Engineer: What surface does the binder cover? The target is a calcineurin-like phosphoesterase domain-containing protein from Acetobacteraceae, and the binder has 67 residues.

Target: MKFREVILAGQHLWLLPGGAVFLPEVGTLVVADLHLGKGTSARSRGVLLPPGDTMETLEKLSKLLDSYAPQHLIALGDSFHDGQAGDRFLDDEKSRLEAITCAVSTVWVAGNHDTLPVSGLSGSWVEECLLGNLILRHIPSAAIPSGKGEVAGHLHPKIRMRIKGHAISRPCFMIGPDRMILPAFGAYTGGLSTVSQAFGDLFSRPPSIYVWGADQIFRVE

Starting binder: QMTKKEKRAEKIELRIELALVNVLIEEFEELYKEYKKSGNDKNAKKAKSIIKILKELKKEIKEELKQ

The predicted pose of the binder on its target:
Amino acid sequence: MKFREVILAGQHLWLLPGGAVFLPEVGTLVVADLHLGKGTSARSRGVLLPPGDTMETLEKLSKLLDSYAPQHLIALGDSFHDGQAGDRFLDDEKSRLEAITCAVSTVWVAGNHDTLPVSGLSGSWVEECLLGNLILRHIPSAAIPSGKGEVAGHLHPKIRMRIKGHAISRPCFMIGPDRMILPAFGAYTGGLSTVSQAFGDLFSRPPSIYVWGADQIFRVE
Amino acid sequence: QMTKKEKRAEKIELRIELALVNVLIEEFEELYKEYKKSGNDKNAKKAKSIIKILKELKKEIKEELKQ
């Protein structure tokens, strides 16, 4: 697995295949928009999604934790699809999540779906956190203080194109001079095309866009 | 007869296509390895054929970007 290094606010960040970011200087792995419990919520409302979405997301996260052995995990908002996601976890999903939170110091940043701490879950719950010069929050702020950078999620950026008659949609990182928007990490998530107006006001210049295959990061520009 | 703005937009689209073709090549190469390992020769042959088409497209895109 081959990471791509970028610099944001003077700090080194490694973009990882799978949609995570690793900060090597502080041993910290960052993911956004896990949406654990999404498939079970959809089924309770009569919408069919593939079974095992939560375990697939947790297994992907576990592989990254094994590979990078971070001292800290930061879940950058909307980690749980709704306030009742924990009540719907299968036993093996609950065990896997507990194993993760026992193995790595975890910070849960509040999102718009999980605005309150989840009962019984290890880790600390915050509205945002500062990691060196980087402000980590779920929803991108209106303004970033001078000398700081921001890493945010929420918008689930995707690149979309038709290739050989097939509609292709892939999650992506969007990176400007002082802001990075993470893709959603969770399996089977929807998202916004990079040409959406929601991104237009977040970047003072056209952002760099990165996608990944099985093994490496590819820059669009 | 393309304008400067239109030529820039075309190159952006080609770069997007190139990035996505690279993603698809890697994903099908991984699928090919999995199908070969499990003895699924029918799907391994399909994956290999798709990889060939994508690699030809990749070459075409790269040539067009040199303009």

Analyst: Its first helix lies across target strands bearing hydrophobic Ile159, Met161, Ile163, Val211 and Phe218, along with Arg170 and a loop from Gly213 to Gln216. Its second helix reaches the target's Lys164. Residues numbered above 67 are always the target's. Every structure and effect here is computed, not measured.

Engineer: Should I expect glutamate 17 to lysine to boost binding?

Analyst: Yes, a boost is predicted, and this becomes the best design so far. Both side chains rest against Met161 and Ile163 from the first helix. The reversed charge may help, but these unchanged contacts don't explain the gain.

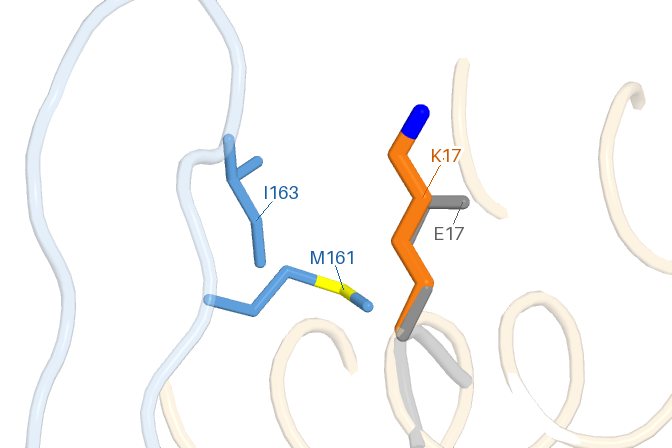
Glutamate 17 to lysine beside Met161 and Ile163, with the old side chain gray, the new one orange and target residues blue. These views use one predicted model apiece and draw its polar contacts as dashes; only those that persist from model to model count as bonds in the text.

Engineer: How does a mutant with valine 23 to alanine and aspartate 41 to tyrosine compare with the best design so far?

Analyst: Its predicted affinity falls far short. Val23, in the first helix, nestles against Arg170, Val211, Trp212, Gly213 and Phe218, whereas alanine reaches only Phe218. Position 41, in the second helix, has no lasting target contact either way. Lost packing may contribute, but this pair cannot apportion blame.

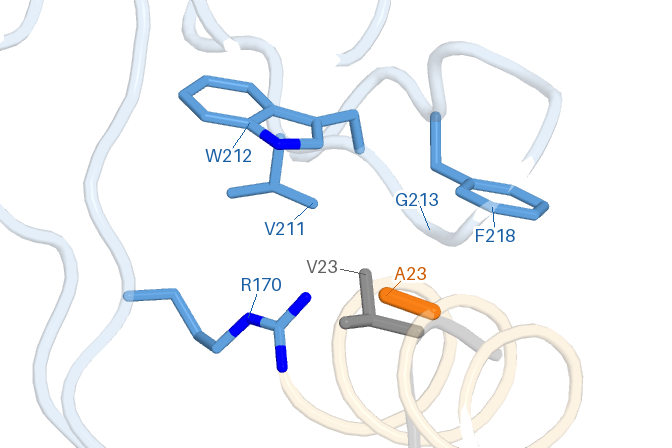
Valine 23 to alanine, with Arg170, Val211, Trp212, Gly213 and Phe218.

Engineer: Does combining valine 21 to isoleucine, glutamate 26 to isoleucine and leucine 57 to valine sacrifice binding strength?

Analyst: Yes, heavily in the prediction, which finds no reliable placement for the binder. Val21 normally touches Ile163, and Leu57 meets Lys164 from the second helix. Glu26 hydrogen-bonds to Gln216 and the backbone of Ala214 and Asp215. An isoleucine side chain cannot do that, making it a suspect, though not an isolated one.

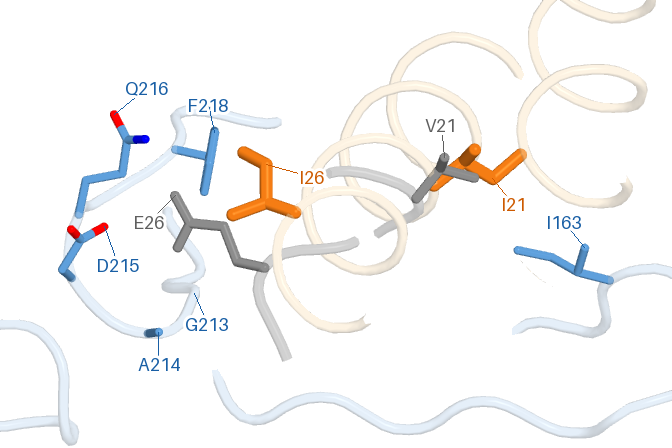
Glutamate 26 to isoleucine and valine 21 to isoleucine, with Ile163, the Gly213–Gln216 loop and Phe218.

Engineer: Would valine 23 to alanine alone be preferred for engaging the target?

Analyst: No, the best design so far is predicted to bind better. Alanine again keeps only Phe218, probably leaving a gap in this setting. The drop is milder than with Tyr41 present, so that substitution seems to add a cost the contacts don't explain.

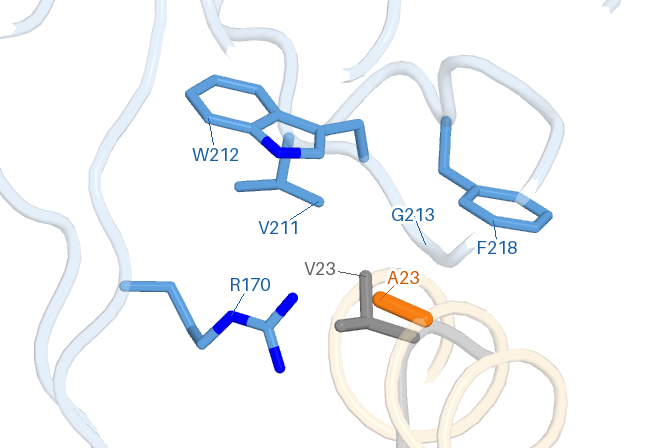
Valine 23 to alanine, beside Arg170, Val211 to Gly213 and Phe218.

Engineer: Isoleucine 16 to leucine with isoleucine 53 to serine: keep or toss?

Analyst: Keep both, as predicted binding improves. Leu16 retains Ile159 and Val220 but gives up Met161, which the binder's Leu20 now touches. On the second helix, Ile53 only grazes Lys164, while serine's hydroxyl hydrogen-bonds to it. Either substitution could be responsible.

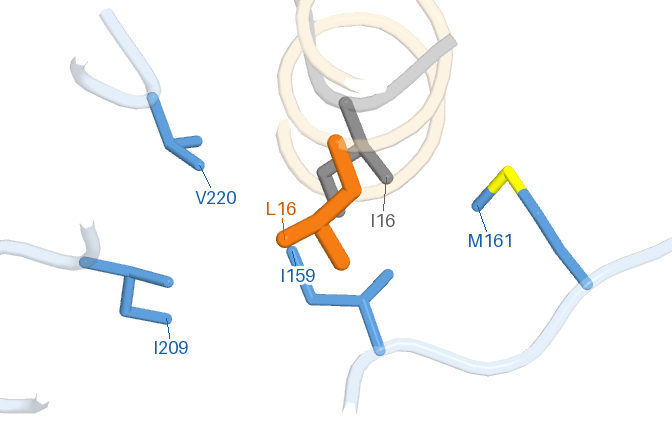
Isoleucine 16 to leucine, with Ile159, Met161, Ile209 and Val220.

Engineer: With glutamate 26 to asparagine and leucine 57 to glutamine, would you call the result stronger or weaker?

Analyst: Much weaker by prediction, with no dependable bound arrangement. Asparagine is shorter than Glu26 and uncharged, so it may hold the loop's backbone less well. Glutamine also puts a polar group where Leu57 leans on Lys164, and the effects can't be separated.

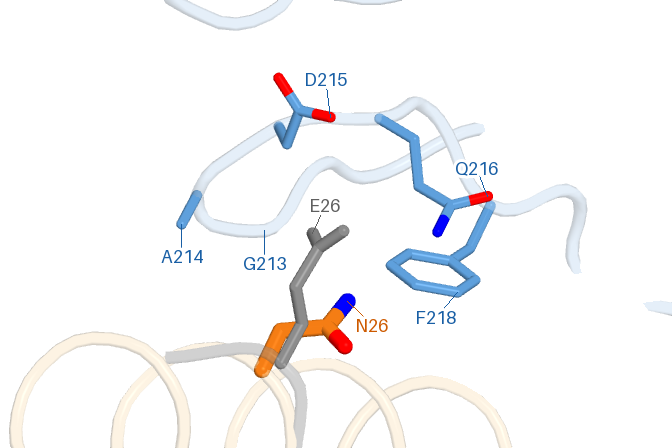
Glutamate 26 to asparagine, overlaid on the earlier design's pose, with Gly213 to Gln216 and Phe218.

Engineer: Should I expect a boost from lysine 17 to threonine plus glutamate 26 to threonine?

Analyst: No, expect a steep decline, and the binder's modelled position becomes uncertain. Short, branched threonine may reach neither Met161 and Ile163 from position 17 nor the loop from position 26. It also suits helices less well.

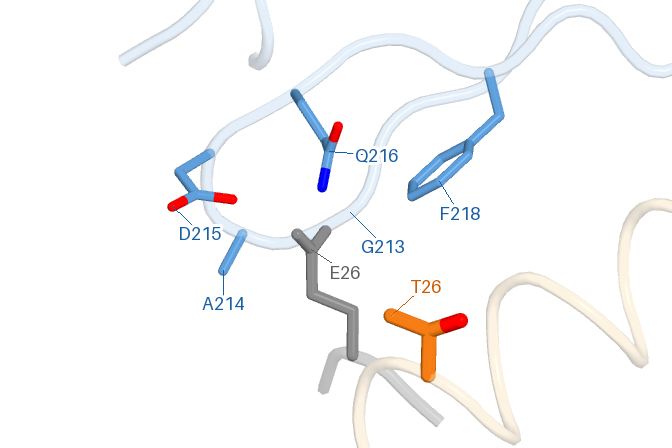
Glutamate 26 to threonine, with the Gly213–Gln216 loop and Phe218.

Engineer: How does the valine 23 to leucine mutant compare in affinity?

Analyst: It is predicted to fall far below the best design so far, and no convincing complex emerges. Valine fits against Val211, Trp212, Gly213 and Phe218. Leucine is also hydrophobic but longer, so I infer that this space has little room to spare.

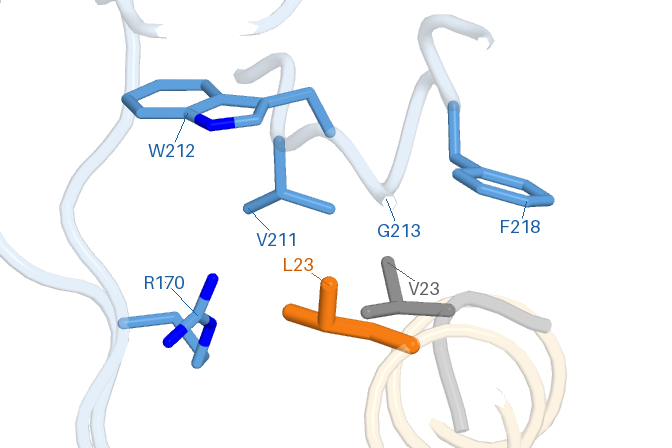
Valine 23 to leucine, with Arg170, Val211, Trp212, Gly213 and Phe218.

Engineer: Do leucine 20 to methionine, glutamate 26 to aspartate and glutamate 30 to valine together sacrifice strength?

Analyst: No, predicted strength is preserved, though without a gain they aren't carried forward. Met20 keeps Ile159, Met161 and Arg170 but loses Ile163 and Ile168. Val30 touches Ala214 as glutamate does. Asp26 still hydrogen-bonds to the loop, suggesting that a shorter carboxylate can do the job.

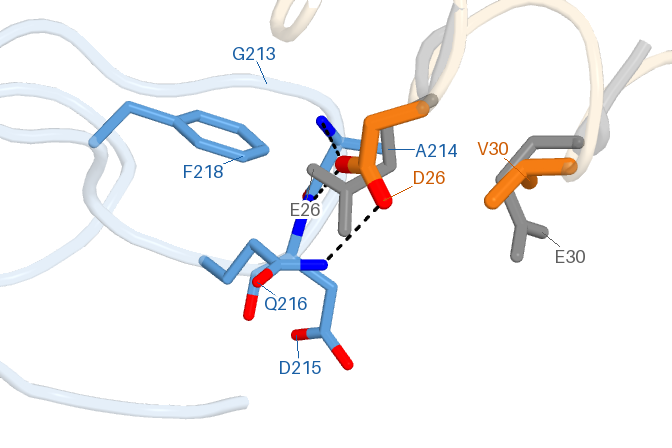
Glutamate 26 to aspartate and glutamate 30 to valine, with Gly213 to Gln216 and Phe218.

Engineer: Would the glutamate 27 to aspartate mutant be preferred?

Analyst: No, neither is predicted to bind better, so Glu27 stays. Both acids form a salt bridge from the first helix to Arg170. Aspartate trades contact with Gly213 for a hydrogen bond to Ala214's backbone, apparently an even exchange.

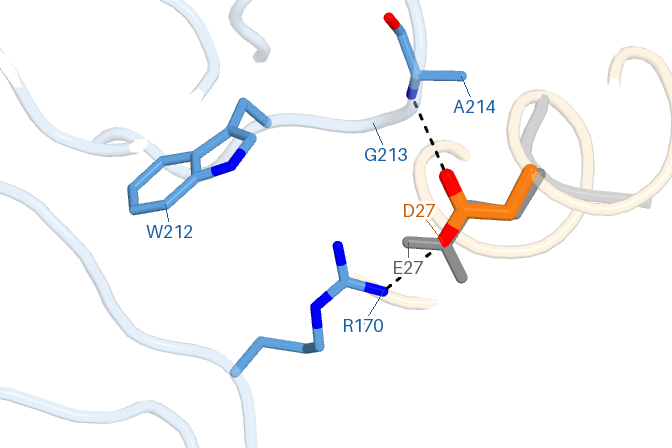
Glutamate 27 to aspartate, with Arg170, Trp212, Gly213 and Ala214.

Engineer: Arginine 15 to isoleucine, leucine 20 to tryptophan and valine 21 to aspartate: keep or toss?

Analyst: Toss. Predicted binding worsens sharply, and the binder has no trustworthy position. Each of these first-helix substitutions is suspect. Isoleucine cannot replace Arg15's hydrogen bond to Glu221's backbone, tryptophan may crowd Leu20's place among Ile159, Met161 and Ile163, and Asp21 puts charge where valine meets hydrophobic Ile163.

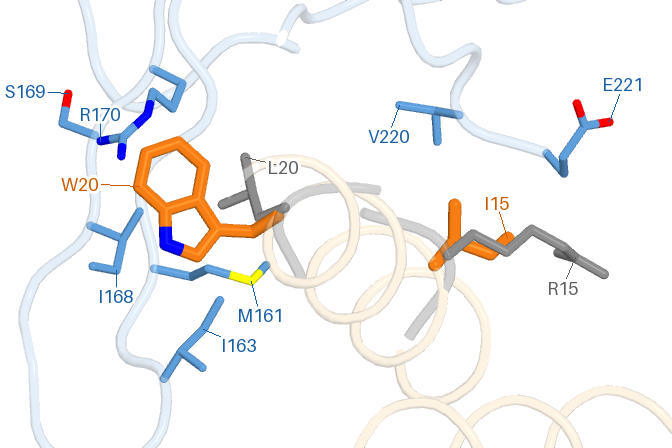
Leucine 20 to tryptophan and arginine 15 to isoleucine, overlaid on the earlier design's pose, with Met161, Ile163, Ile168 to Arg170, Val220 and Glu221.

Engineer: Would alanine 19 to valine, asparagine 22 to alanine and glutamate 26 to aspartate make a stronger or weaker binder?

Analyst: Neither. The prediction is comparable, so they are set aside. Val19 adds Val211 and Phe218 to alanine's contact with Val220, and Ala22 still touches Phe218. Asp26 bonds to Ala214 and the Gln216 side chain but holds less of the loop's backbone. Gains and losses may cancel.

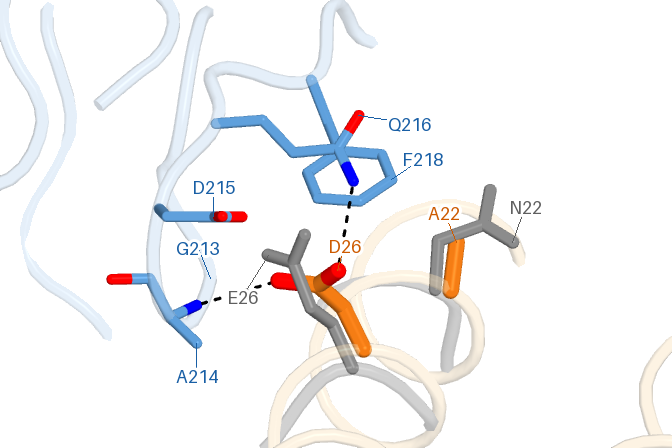
Glutamate 26 to aspartate and asparagine 22 to alanine, with Gly213 to Gln216 and Phe218.

Engineer: Should I expect leucine 57 to tryptophan to boost binding?

Analyst: No, expect a large decline. Tryptophan touches Ile163 as well as Lys164, and the binder's Glu60 gains a salt bridge to Lys164. However, Ser53 loses its hydrogen bond and Leu24 leaves Ile163. The bulky ring may disturb how the helices sit, despite the added contacts.

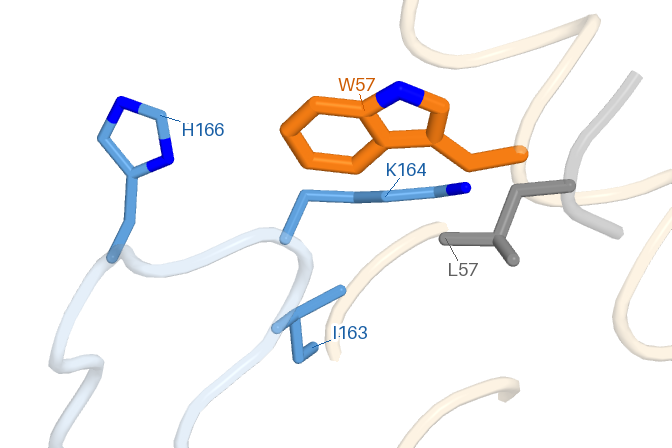
Leucine 57 to tryptophan, with Ile163, Lys164 and His166.

Engineer: How does isoleucine 12 to tryptophan compare with the best design so far?

Analyst: It matches it closely in predicted affinity and isn't adopted. Ile12, in the first helix, has no consistent target contact, while tryptophan reaches Ile209 and Val220. This edge of the interface seems to accept bulk without rewarding it.

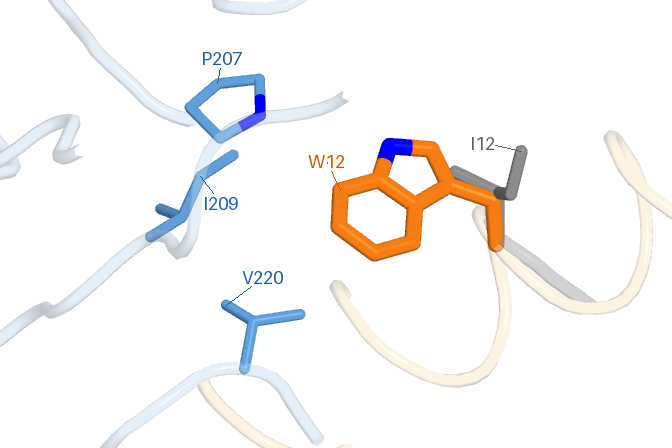
Isoleucine 12 to tryptophan, with Pro207, Ile209 and Val220.

Engineer: Do leucine 16 to alanine, lysine 17 to serine and leucine 57 to glutamate sacrifice strength?

Analyst: Yes, the predicted loss is large, and the binder's placement is unresolved. Shortening Leu16 and Lys17 probably uncovers Ile159, Val220, Met161 and Ile163. Glutamate could in principle pair with Lys164, but it replaces Leu57's hydrophobic surface. No single cause stands apart.

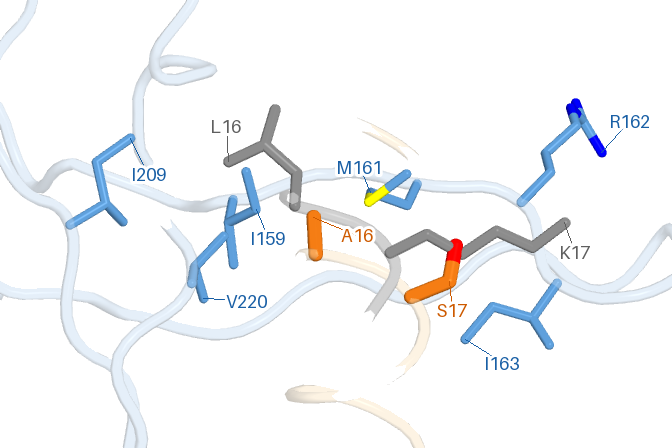
Leucine 16 to alanine and lysine 17 to serine, with Ile159, Met161 to Ile163, Ile209 and Val220.

Engineer: Would a mutant with valine 23 to alanine, glutamate 26 to aspartate and glutamate 27 to aspartate be preferred?

Analyst: Yes, it is predicted to bind better and becomes the best design so far. Ala23 again touches only Phe218. Asp26 hydrogen-bonds to the backbone of Ala214, Asp215 and Gln216, despite Asp215's like charge, while Asp27 bridges to Arg170 and bonds to Ala214's backbone. Alanine alone hurts in an earlier design, and neither aspartate brings a gain in its earlier mutants. Perhaps shortening all three lets the helix settle against the loop.

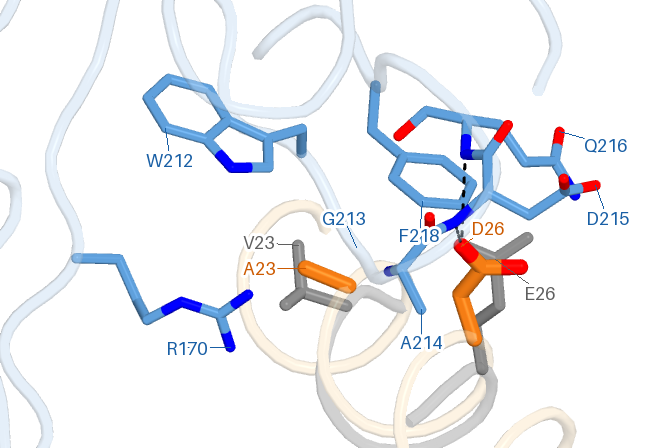
Glutamate 26 to aspartate and valine 23 to alanine, with Arg170, Trp212 to Gln216 and Phe218.

Engineer: Lysine 36 to methionine: keep or toss?

Analyst: Either, since predicted binding is unaffected. Lysine stays. Neither side chain makes lasting contact with the target from this part of the first helix, which probably explains the indifference.

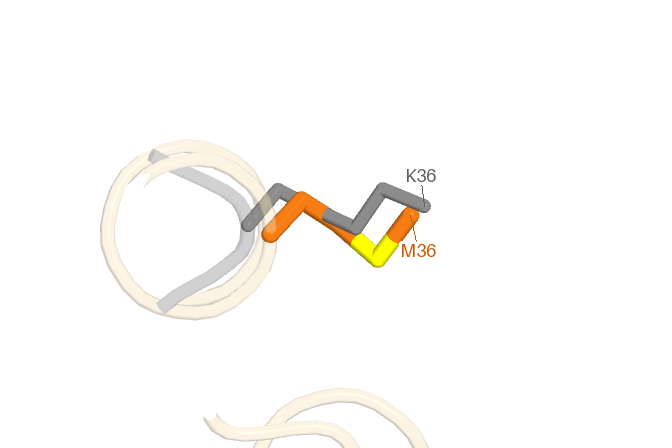
Lysine 36 to methionine, with no target residue near enough to draw.

Engineer: With lysine 52 to isoleucine and serine 53 to glutamate, is the result stronger or weaker?

Analyst: Neither, by prediction, so they aren't kept. Position 52, in the second helix, has no steady target contact before or after. Glu53 loses serine's hydrogen bond to Lys164 and forms no lasting salt bridge, suggesting that the bond is dispensable here.

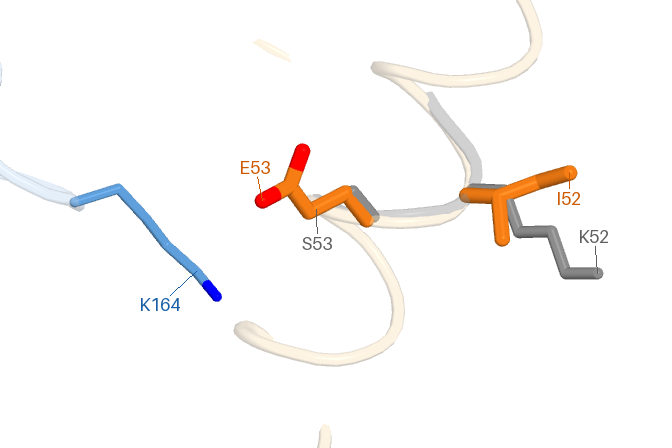
Serine 53 to glutamate and lysine 52 to isoleucine, with Lys164.

Engineer: Which design is best overall?

Analyst: The one carrying Leu16, Lys17, Ala23, Asp26, Asp27 and Ser53. It is predicted to bind far better than the start, and its interface is modelled with confidence.

Final binder: QMTKKEKRAEKIELRLKLALVNALIDDFEELYKEYKKSGNDKNAKKAKSIIKSLKELKKEIKEELKQ

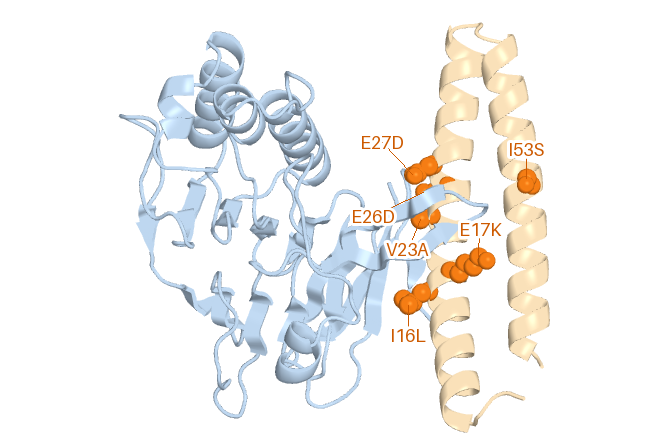
The whole final complex, with the target pale blue, the binder pale orange and side chains that differ from the start as orange spheres.

Engineer: What does this target want from a binder?

Analyst: The predictions favor hydrophobic side chains of moderate size at binder positions 16, 20 and 21, covering Ile159, Met161, Ile163 and Val220, with lysine alongside at 17. They favor a carboxylate at 26 for the loop's backbone and an acid at 27 for Arg170. Position 23 should be small: valine when both acids are glutamate, or alanine paired with two aspartates. Leucine suits position 57, beside Lys164.

They argue against leucine at 23 and tryptophan at 57. Every mutant lacking an acid at 26 also fares badly, though each carries other substitutions. Extra contact at the edge, as at position 12, brings no predicted gain.